# Binding a helical face of a DUF3168 protein

How does a binder grip a helix whose surface mixes small alanines, larger nonpolar side chains and charged arginines? This site on a DUF3168 domain-containing protein from Sphingomonas poses that problem, with neighbouring loops adding a glutamate and exposed backbone.

Target sequence: MIAGTLLQAMLVARLRGALAGASVFEAPPVRSARPFVVVDMPVLSDWGTKDAAGREGRVVVQLFDDGEVPERLRTLAAVAEGAVLSAPAGLAGWRIVSLVFVRSRVVREGKGWVGSVEFRVRMLAG

Starting minibinder, 69 residues: MKIYLVSVKRVQSGNEVFYAIFALSEKGEPLVVFVIRKDGKTKVYVYSANGEIPVDDPDFIEYILSIVN

Computed backbone of the complex, before any changes:
């Protein structure tokens, strides 16, 4: 199904423009300098009307950083949240009809930090 | 319109083939170009940070299609 792939690709491009100093990937890289960001493949289920195909599900942006304190990661997460929420509604024959923030978290992982920002999305085929 | 190619991703789902062409504008700003092939028809879309950019330049379309051959 291409709706999730379209969404992931568009968000990667947006985040690459919004997040200075961090590489943005569609899957966890084998190796990357920190900070880096991964846009998970959206997990979408059938949703919609009898007149239009639809999808709903979750979008997760993961962020990875080093350092003794998480302030840089928290800043990147806030920028990422804004960039995702301001995504264009039209998407190559699909329309995002809702996109809402669900939660974010930042936790220590080893000597570094991992963050996540989660959104709920609904899309209709136009 | 002039873009600098970064990478190309191809996905097939049933009778539909999708390409995501990640690129940079002349100013170095990220863009993504979608090429969707379904039922013998091809559609091209361009997205920047500010949303969809209309695509009506035949030379640009020809260039984009040359990338996905």
């Amino acid at each position: 199904m291409i709706a999730g792939t379209l969404l992931q690709a568009m968000l990667v491009a947006r985040l690459r423009g919004a997040l200075a100093g961090a590489s943005v990937f569609e899957a966890p890289p084998v190796r990357s300098a920190r900070p880096f960001v991964v846009v998970d493949m959206p997990v979408l289920s059938d949703w919609g009307t009898k007149d239009a195909a639809g999808r709903e599900g979750r979008v997760v942006v993961q962020l990875f950083d080093d350092g003794e304190v998480p302030e840089r990661l928290r800043t990147l997460a806030a920028v990422a949240e804004g960039a995702v929420l301001s995504a264009p509604a039209g998407l190559a024959g699909w329309r995002i009809v809702s996109l809402v923030f669900v939660r974010s978290r930042v936790v220590r992982e080893g000597k570094g930090w991992v963050g996540s920002v989660e959104f709920r999305v609904r899309m209709l085929a136009g | 319109m002039k873009i600098y190619l970064v990478s190309v991703k191809r996905v097939q789902s049933g009778n539909e083939v999708f390409y995501a062409i990640f690129a940079l504008s002349e100013k170095g700003e990220p863009l993504v170009v979608f090429v969707i092939r379904k039922d013998g028809k091809t559609k091209v879309y361009v997205y920047s940070a500010n949303g969809e950019i209309p695509v009506d330049d035949p030379d640009f379309i020809e260039y984009i299609l040359s990338i996905v051959n």

All structures and binding outcomes here are computed predictions, and none comes from an experiment.

The binder lays four strands across the site. Its F18, F22, V32 and F34 meet the target helix, K9 pairs with target E26, and Y45 and Y47 reach the target loop around A92. Each trial is compared with the parent, the best design so far. Substitutions are always in the binder, and target residues are marked as such.

## Trial 1: L31F

Problem: Does L31F leave the target bound more firmly than the starting design does?

Solution: Yes, more firmly, by prediction. Both leucine and phenylalanine at this third-strand position only graze target A13. Elsewhere, binder Y47 gains contact with target M10 and binder A49 with target G17, while binder K9 loses its hydrogen bond to target Q8 and binder I36 leaves target A92. The benefit may therefore be indirect, through a shift in how the sheet sits. L31F is carried forward.

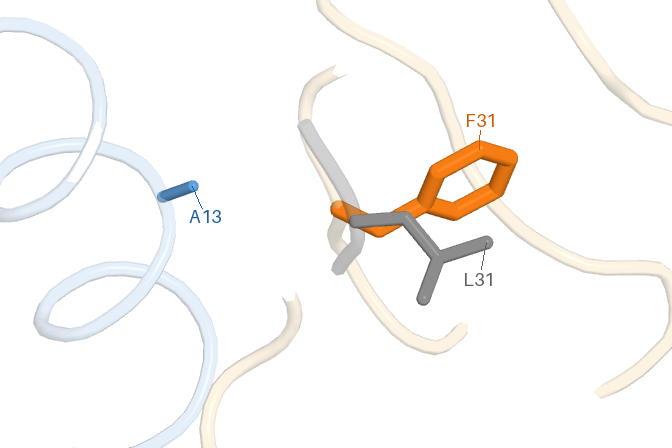
L31F beside target A13, with the old side chain gray, the new one orange and the target blue. These views use one predicted model apiece and draw its polar contacts as dashes; the discussion ignores those that don't recur across predictions.

## Trial 2: S13E+A20V

Problem: What is the expected binding outcome of S13E+A20V relative to the parent?

Solution: Binding is likely improved. On the first strand, S13 has no lasting contact, whereas E13 rests against target M1 and hydrogen-bonds to the backbone of target I2. On the second, A20 brushes target A9, and V20 brushes target T5 too. Binder V32 also gains contact with target A9. Longer reach and fuller packing could each help, but their effects cannot be separated. Both substitutions join the parent.

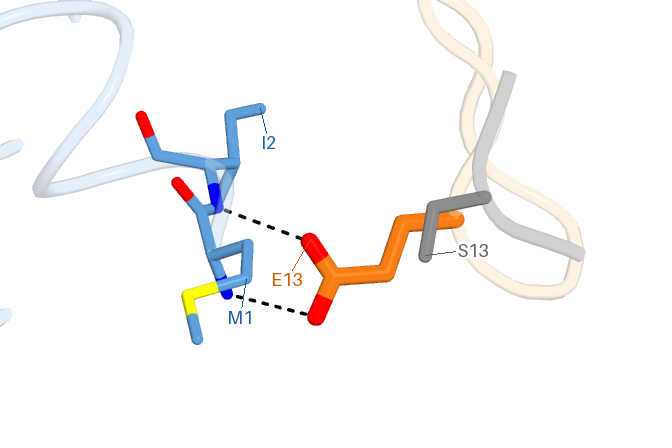
S13E with target M1 and I2.

## Trial 3: K9R+F18Q

Problem: Would dropping K9R+F18Q from the panel mean missing a better binder?

Solution: No, predicted binding declines sharply, and the parent stays. R9, on the first strand, keeps the salt bridge to target E26. Q18, on the second, touches target I2, T5 and L6 as F18 does. A polar amide may suit this largely nonpolar patch poorly, though this trial alone cannot assign blame.

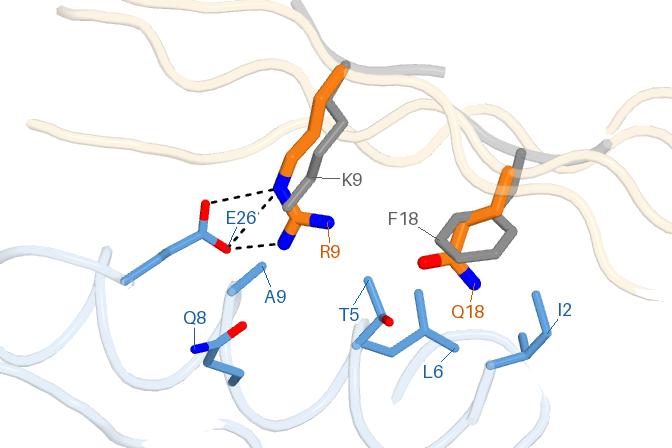
K9R+F18Q with target I2, T5, L6, Q8, A9 and E26.

## Trial 4: F22I+Y47W

Problem: Does F22I+Y47W render the binder less effective at binding the target?

Solution: Yes, far less effective in the model. On the second strand, I22 retains the contacts of F22 with target A9, V12 and E26. On the fourth, W47 keeps the hydrogen bond to target G90 but loses the one to target A92, along with packing against target M10, P88 and G90. Binder F18 and V32 lose helix contacts while the first strand gains contacts. The bulkier indole may displace the sheet, but F22I could also contribute. Neither is kept.

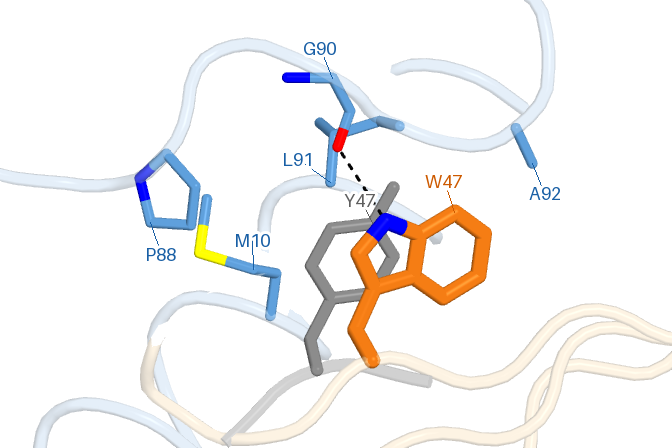
Y47W with target M10, P88, G90, L91 and A92.

## Trial 5: N50E

Problem: Does N50E make this binder stickier to the target?

Solution: No, it is predicted to be about equally sticky. This loop residue only skims target R14, before and after. Glutamate could in principle pair with arginine, but no salt bridge appears. The parent is unchanged.

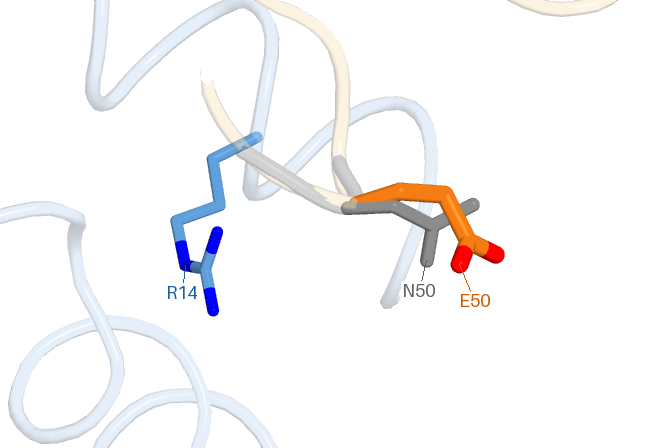
N50E near target R14.

## Trial 6: N50F

Problem: Is the target held more firmly with N50F than with the parent?

Solution: No, the modelled hold is about as firm. Like asparagine, phenylalanine makes only glancing contact with target R14. Amide, acid and aromatic ring all fare alike, suggesting that this side chain contributes little. N50 stays.

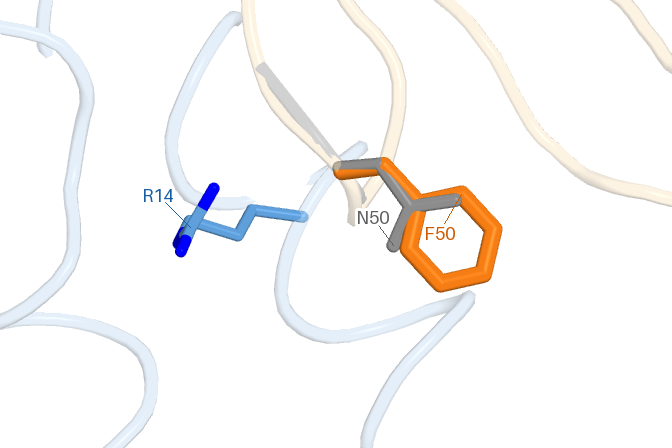
N50F near target R14.

## Trial 7: K9R

Problem: How is K9R alone expected to bind relative to the parent?

Solution: Binding is likely comparable, and K9 stays. Either positive side chain forms the salt bridge with target E26. This points to F18Q as the probable cause of the large loss in trial 3.

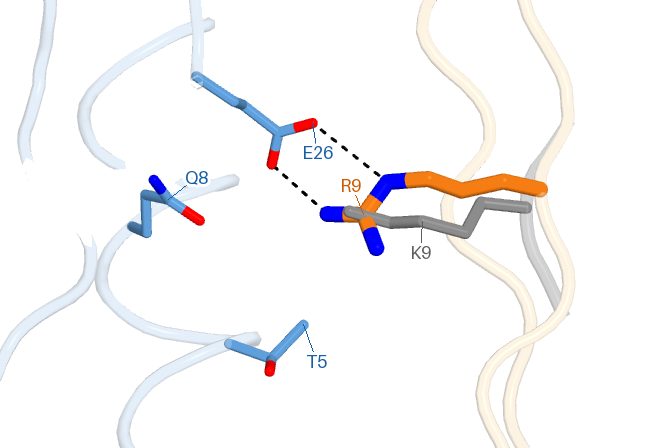
K9R with target T5, Q8 and E26.

## Trial 8: Y63E

Problem: Would leaving out Y63E mean overlooking a better binder?

Solution: No, it is computed to bind about the same. Position 63 lies on the binder's helix, where neither residue makes sustained contact with the target. That probably explains why so large a chemical change matters so little. It is not carried forward.

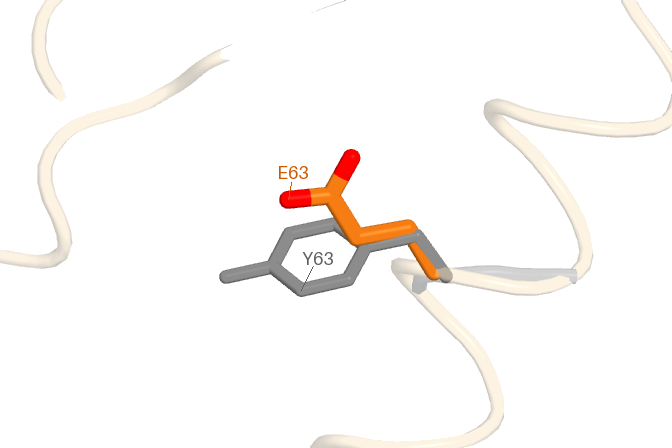
Y63E, with no target residue close enough to draw.

## Trial 9: Y47Q

Problem: Does Y47Q make the binder less effective against the target?

Solution: Yes, it is predicted to be much less effective. Glutamine still touches target M10 and L91 and hydrogen-bonds to the backbone of target G90. It loses tyrosine's packing against target P88 and G90 and the hydrogen bond to target A92, and neighbouring contacts rearrange. A flexible amide apparently cannot replace the ring's broad surface. Y47 stays.

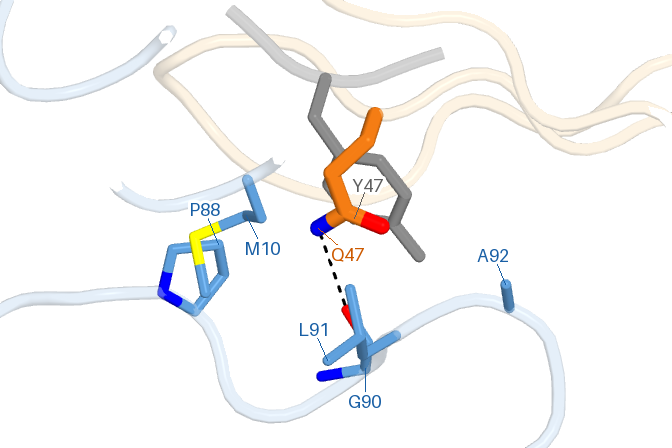
Y47Q with target M10, P88, G90, L91 and A92.

## Trial 10: G51N

Problem: Is the binder stickier with G51N?

Solution: No, it is far less sticky in the model. Both residues at this loop position scarcely reach target R14 and P88. Binder F34 and N50 even gain contacts, so the interface does not explain the loss. The loop may need a backbone shape or tight clearance that favors glycine. G51 stays.

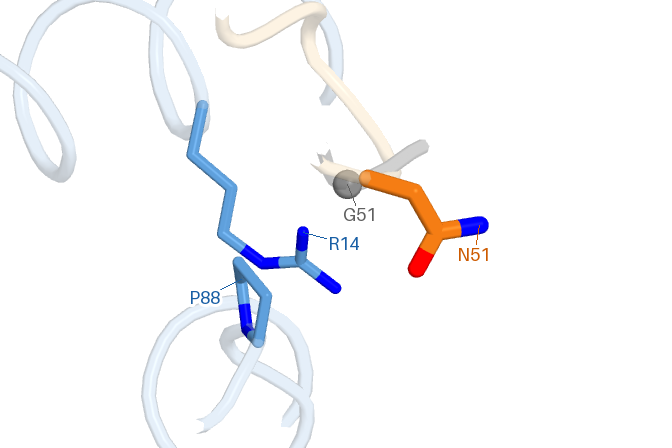
G51N near target R14 and P88.

## Trial 11: V32I

Problem: Does V32I give a firmer hold on the target than the parent has?

Solution: No, the predicted hold is much weaker. Both side chains sit on the third strand against target A9 and A13. With isoleucine, binder F34 shifts from target M10 to target L91 and A92, while binder Y47 and A49 lose packing against target P88 and R14, respectively. The extra carbon may crowd a close fit and disturb its neighbours. V32 stays.

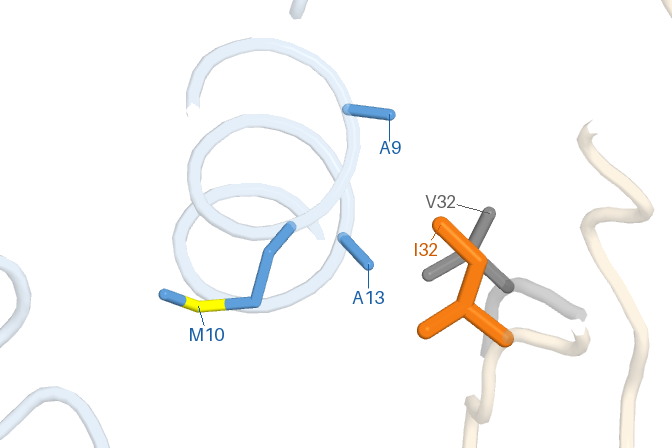
V32I with target A9, M10 and A13.

## Trial 12: E52F

Problem: What binding outcome is expected for E52F compared with the parent?

Solution: Binding is likely impaired, and severely. E52 sits in a loop at the fringe of target P88 and G90. The variant cannot be placed reliably on the target, so no contacts can explain the result. Replacing a charge with a nonpolar ring might unsettle the loop. E52 stays.

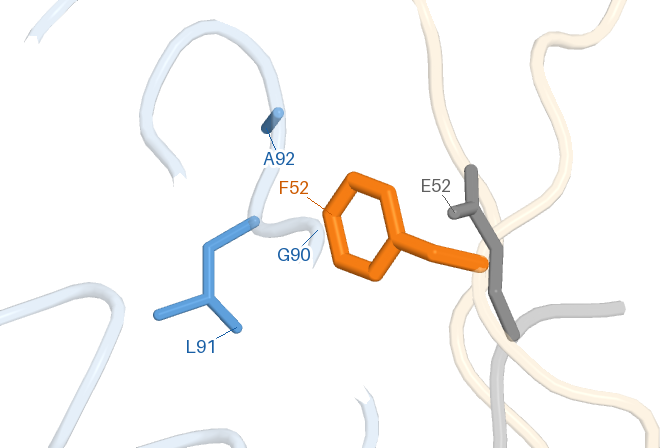
E52F with target G90, L91 and A92.

## Trial 13: F18L

Problem: Would dropping F18L from the panel mean missing a better binder?

Solution: Yes, it is predicted to bind better. Leucine covers target I2, T5 and L6 just as phenylalanine does, while binder V11 gains contact with target M1 and binder E16 with target I2. Taken with the glutamine variant, this suggests that the patch favors nonpolar character, and that leucine supplies it with a better fit. F18L joins the parent.

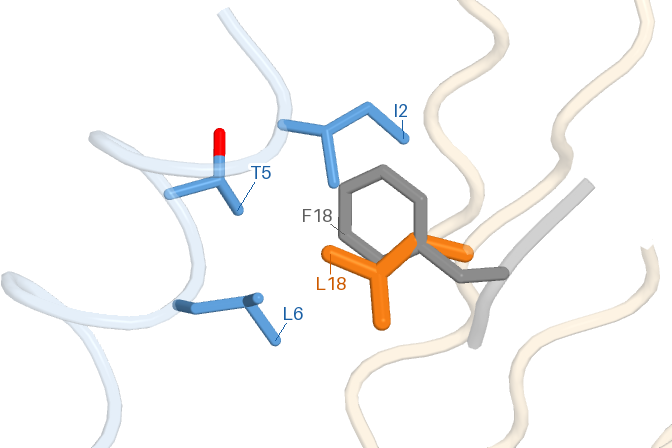
F18L with target I2, T5 and L6.

## Trial 14: K9R

Problem: With L18 in the parent, does K9R render the binder less effective?

Solution: No, it is about equally effective in the model. Arginine keeps the salt bridge to target E26 and adds a hydrogen bond to target Q8. The added bond brings no evident benefit, perhaps because it replaces bonds to water. K9 stays.

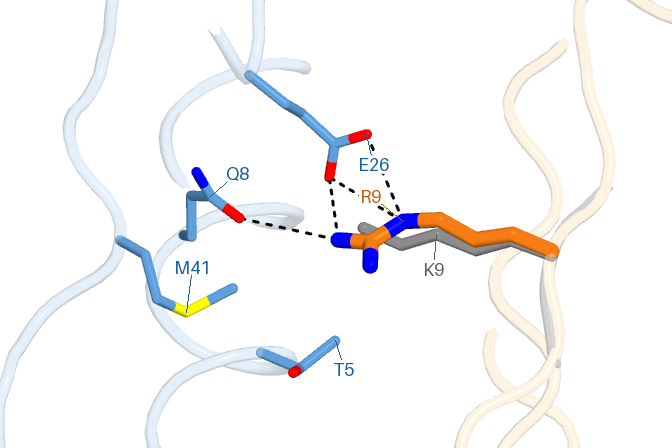
K9R with target T5, Q8, E26 and M41.

## Trial 15: Y47F

Problem: Does Y47F make the binder stickier to the target?

Solution: No, it is expected to be about as sticky. Phenylalanine loses the hydrogen bonds to the backbone of target G90 and A92 but preserves packing against target M10, P88, G90 and L91. Since glutamine retains some hydrogen bonding yet fares far worse, the ring's fit appears to matter more than the hydroxyl. The parent keeps Y47.

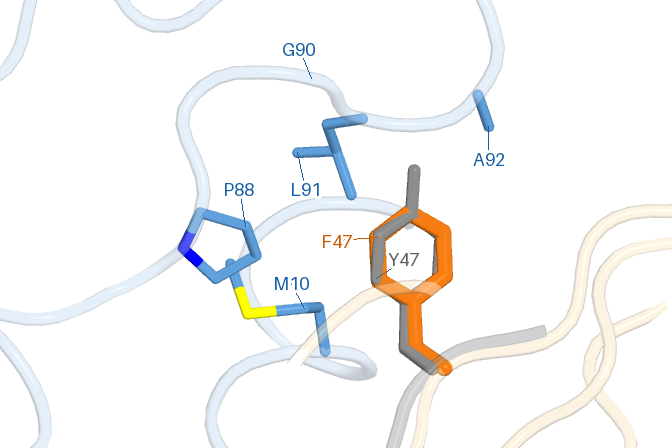
Y47F with target M10, P88, G90, L91 and A92.

## Trial 16: Y45E

Problem: Does Y45E leave the target bound more firmly than the parent does?

Solution: No, less firmly, by prediction. On the fourth strand, glutamate still lies against target A92 and adds a hydrogen bond to its backbone. Binder F34 gains contact with target L91, while binder V32 loses target A9. The new bond may not repay the cost of losing a ring and partly shielding a charge from water. Y45 stays.

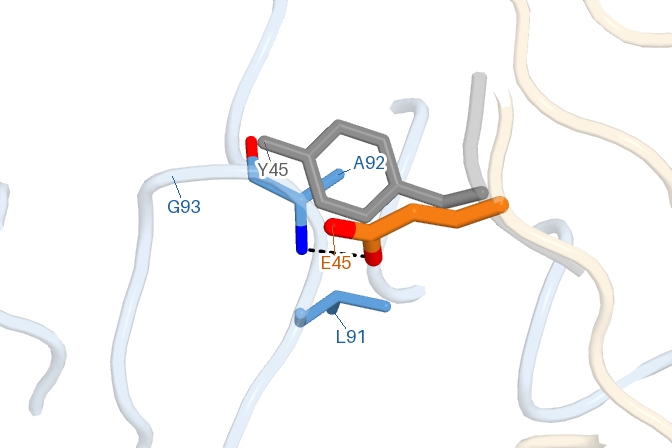
Y45E with target L91, A92 and G93.

## The resulting design

The best design overall is L31F+S13E+A20V+F18L. It is predicted to bind far better than the start, with a confidently modelled interface.

Final sequence: MKIYLVSVKRVQEGNEVLYVIFALSEKGEPFVVFVIRKDGKTKVYVYSANGEIPVDDPDFIEYILSIVN

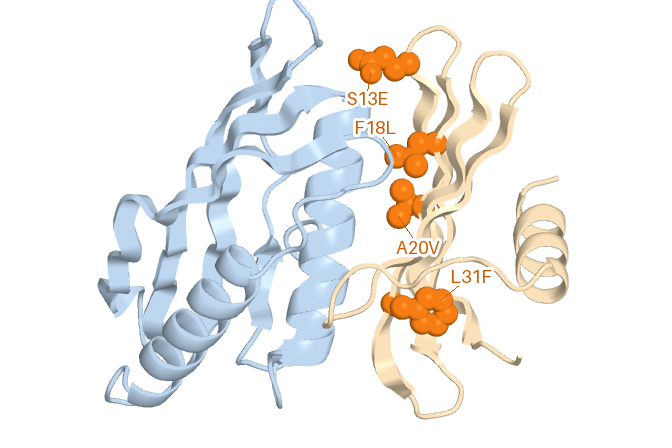
The whole final complex, with the target pale blue, the binder pale orange and side chains that differ from the start as orange spheres.

## What this target wants from a binder

The predictions favor closely fitted nonpolar side chains along the target helix: leucine at binder position 18 and valine at 32, alongside F22 and F34, whose individual roles are untested. Against the target loop around A92, they favor tyrosine or phenylalanine at binder position 47 and tyrosine over glutamate at 45.

At the edges, lysine or arginine at binder position 9 pairs with target E26. Binder F31 is favored, as are E13 and V20 taken together, while positions 50 and 63 tolerate the substitutions tried.

The predictions argue against polar replacements at binder positions 45, 47 and probably 18, extra bulk at 32, the F22I+Y47W pair, and the loop substitutions G51N and E52F. On this surface, they tend to reward fit more than additional hydrogen bonds.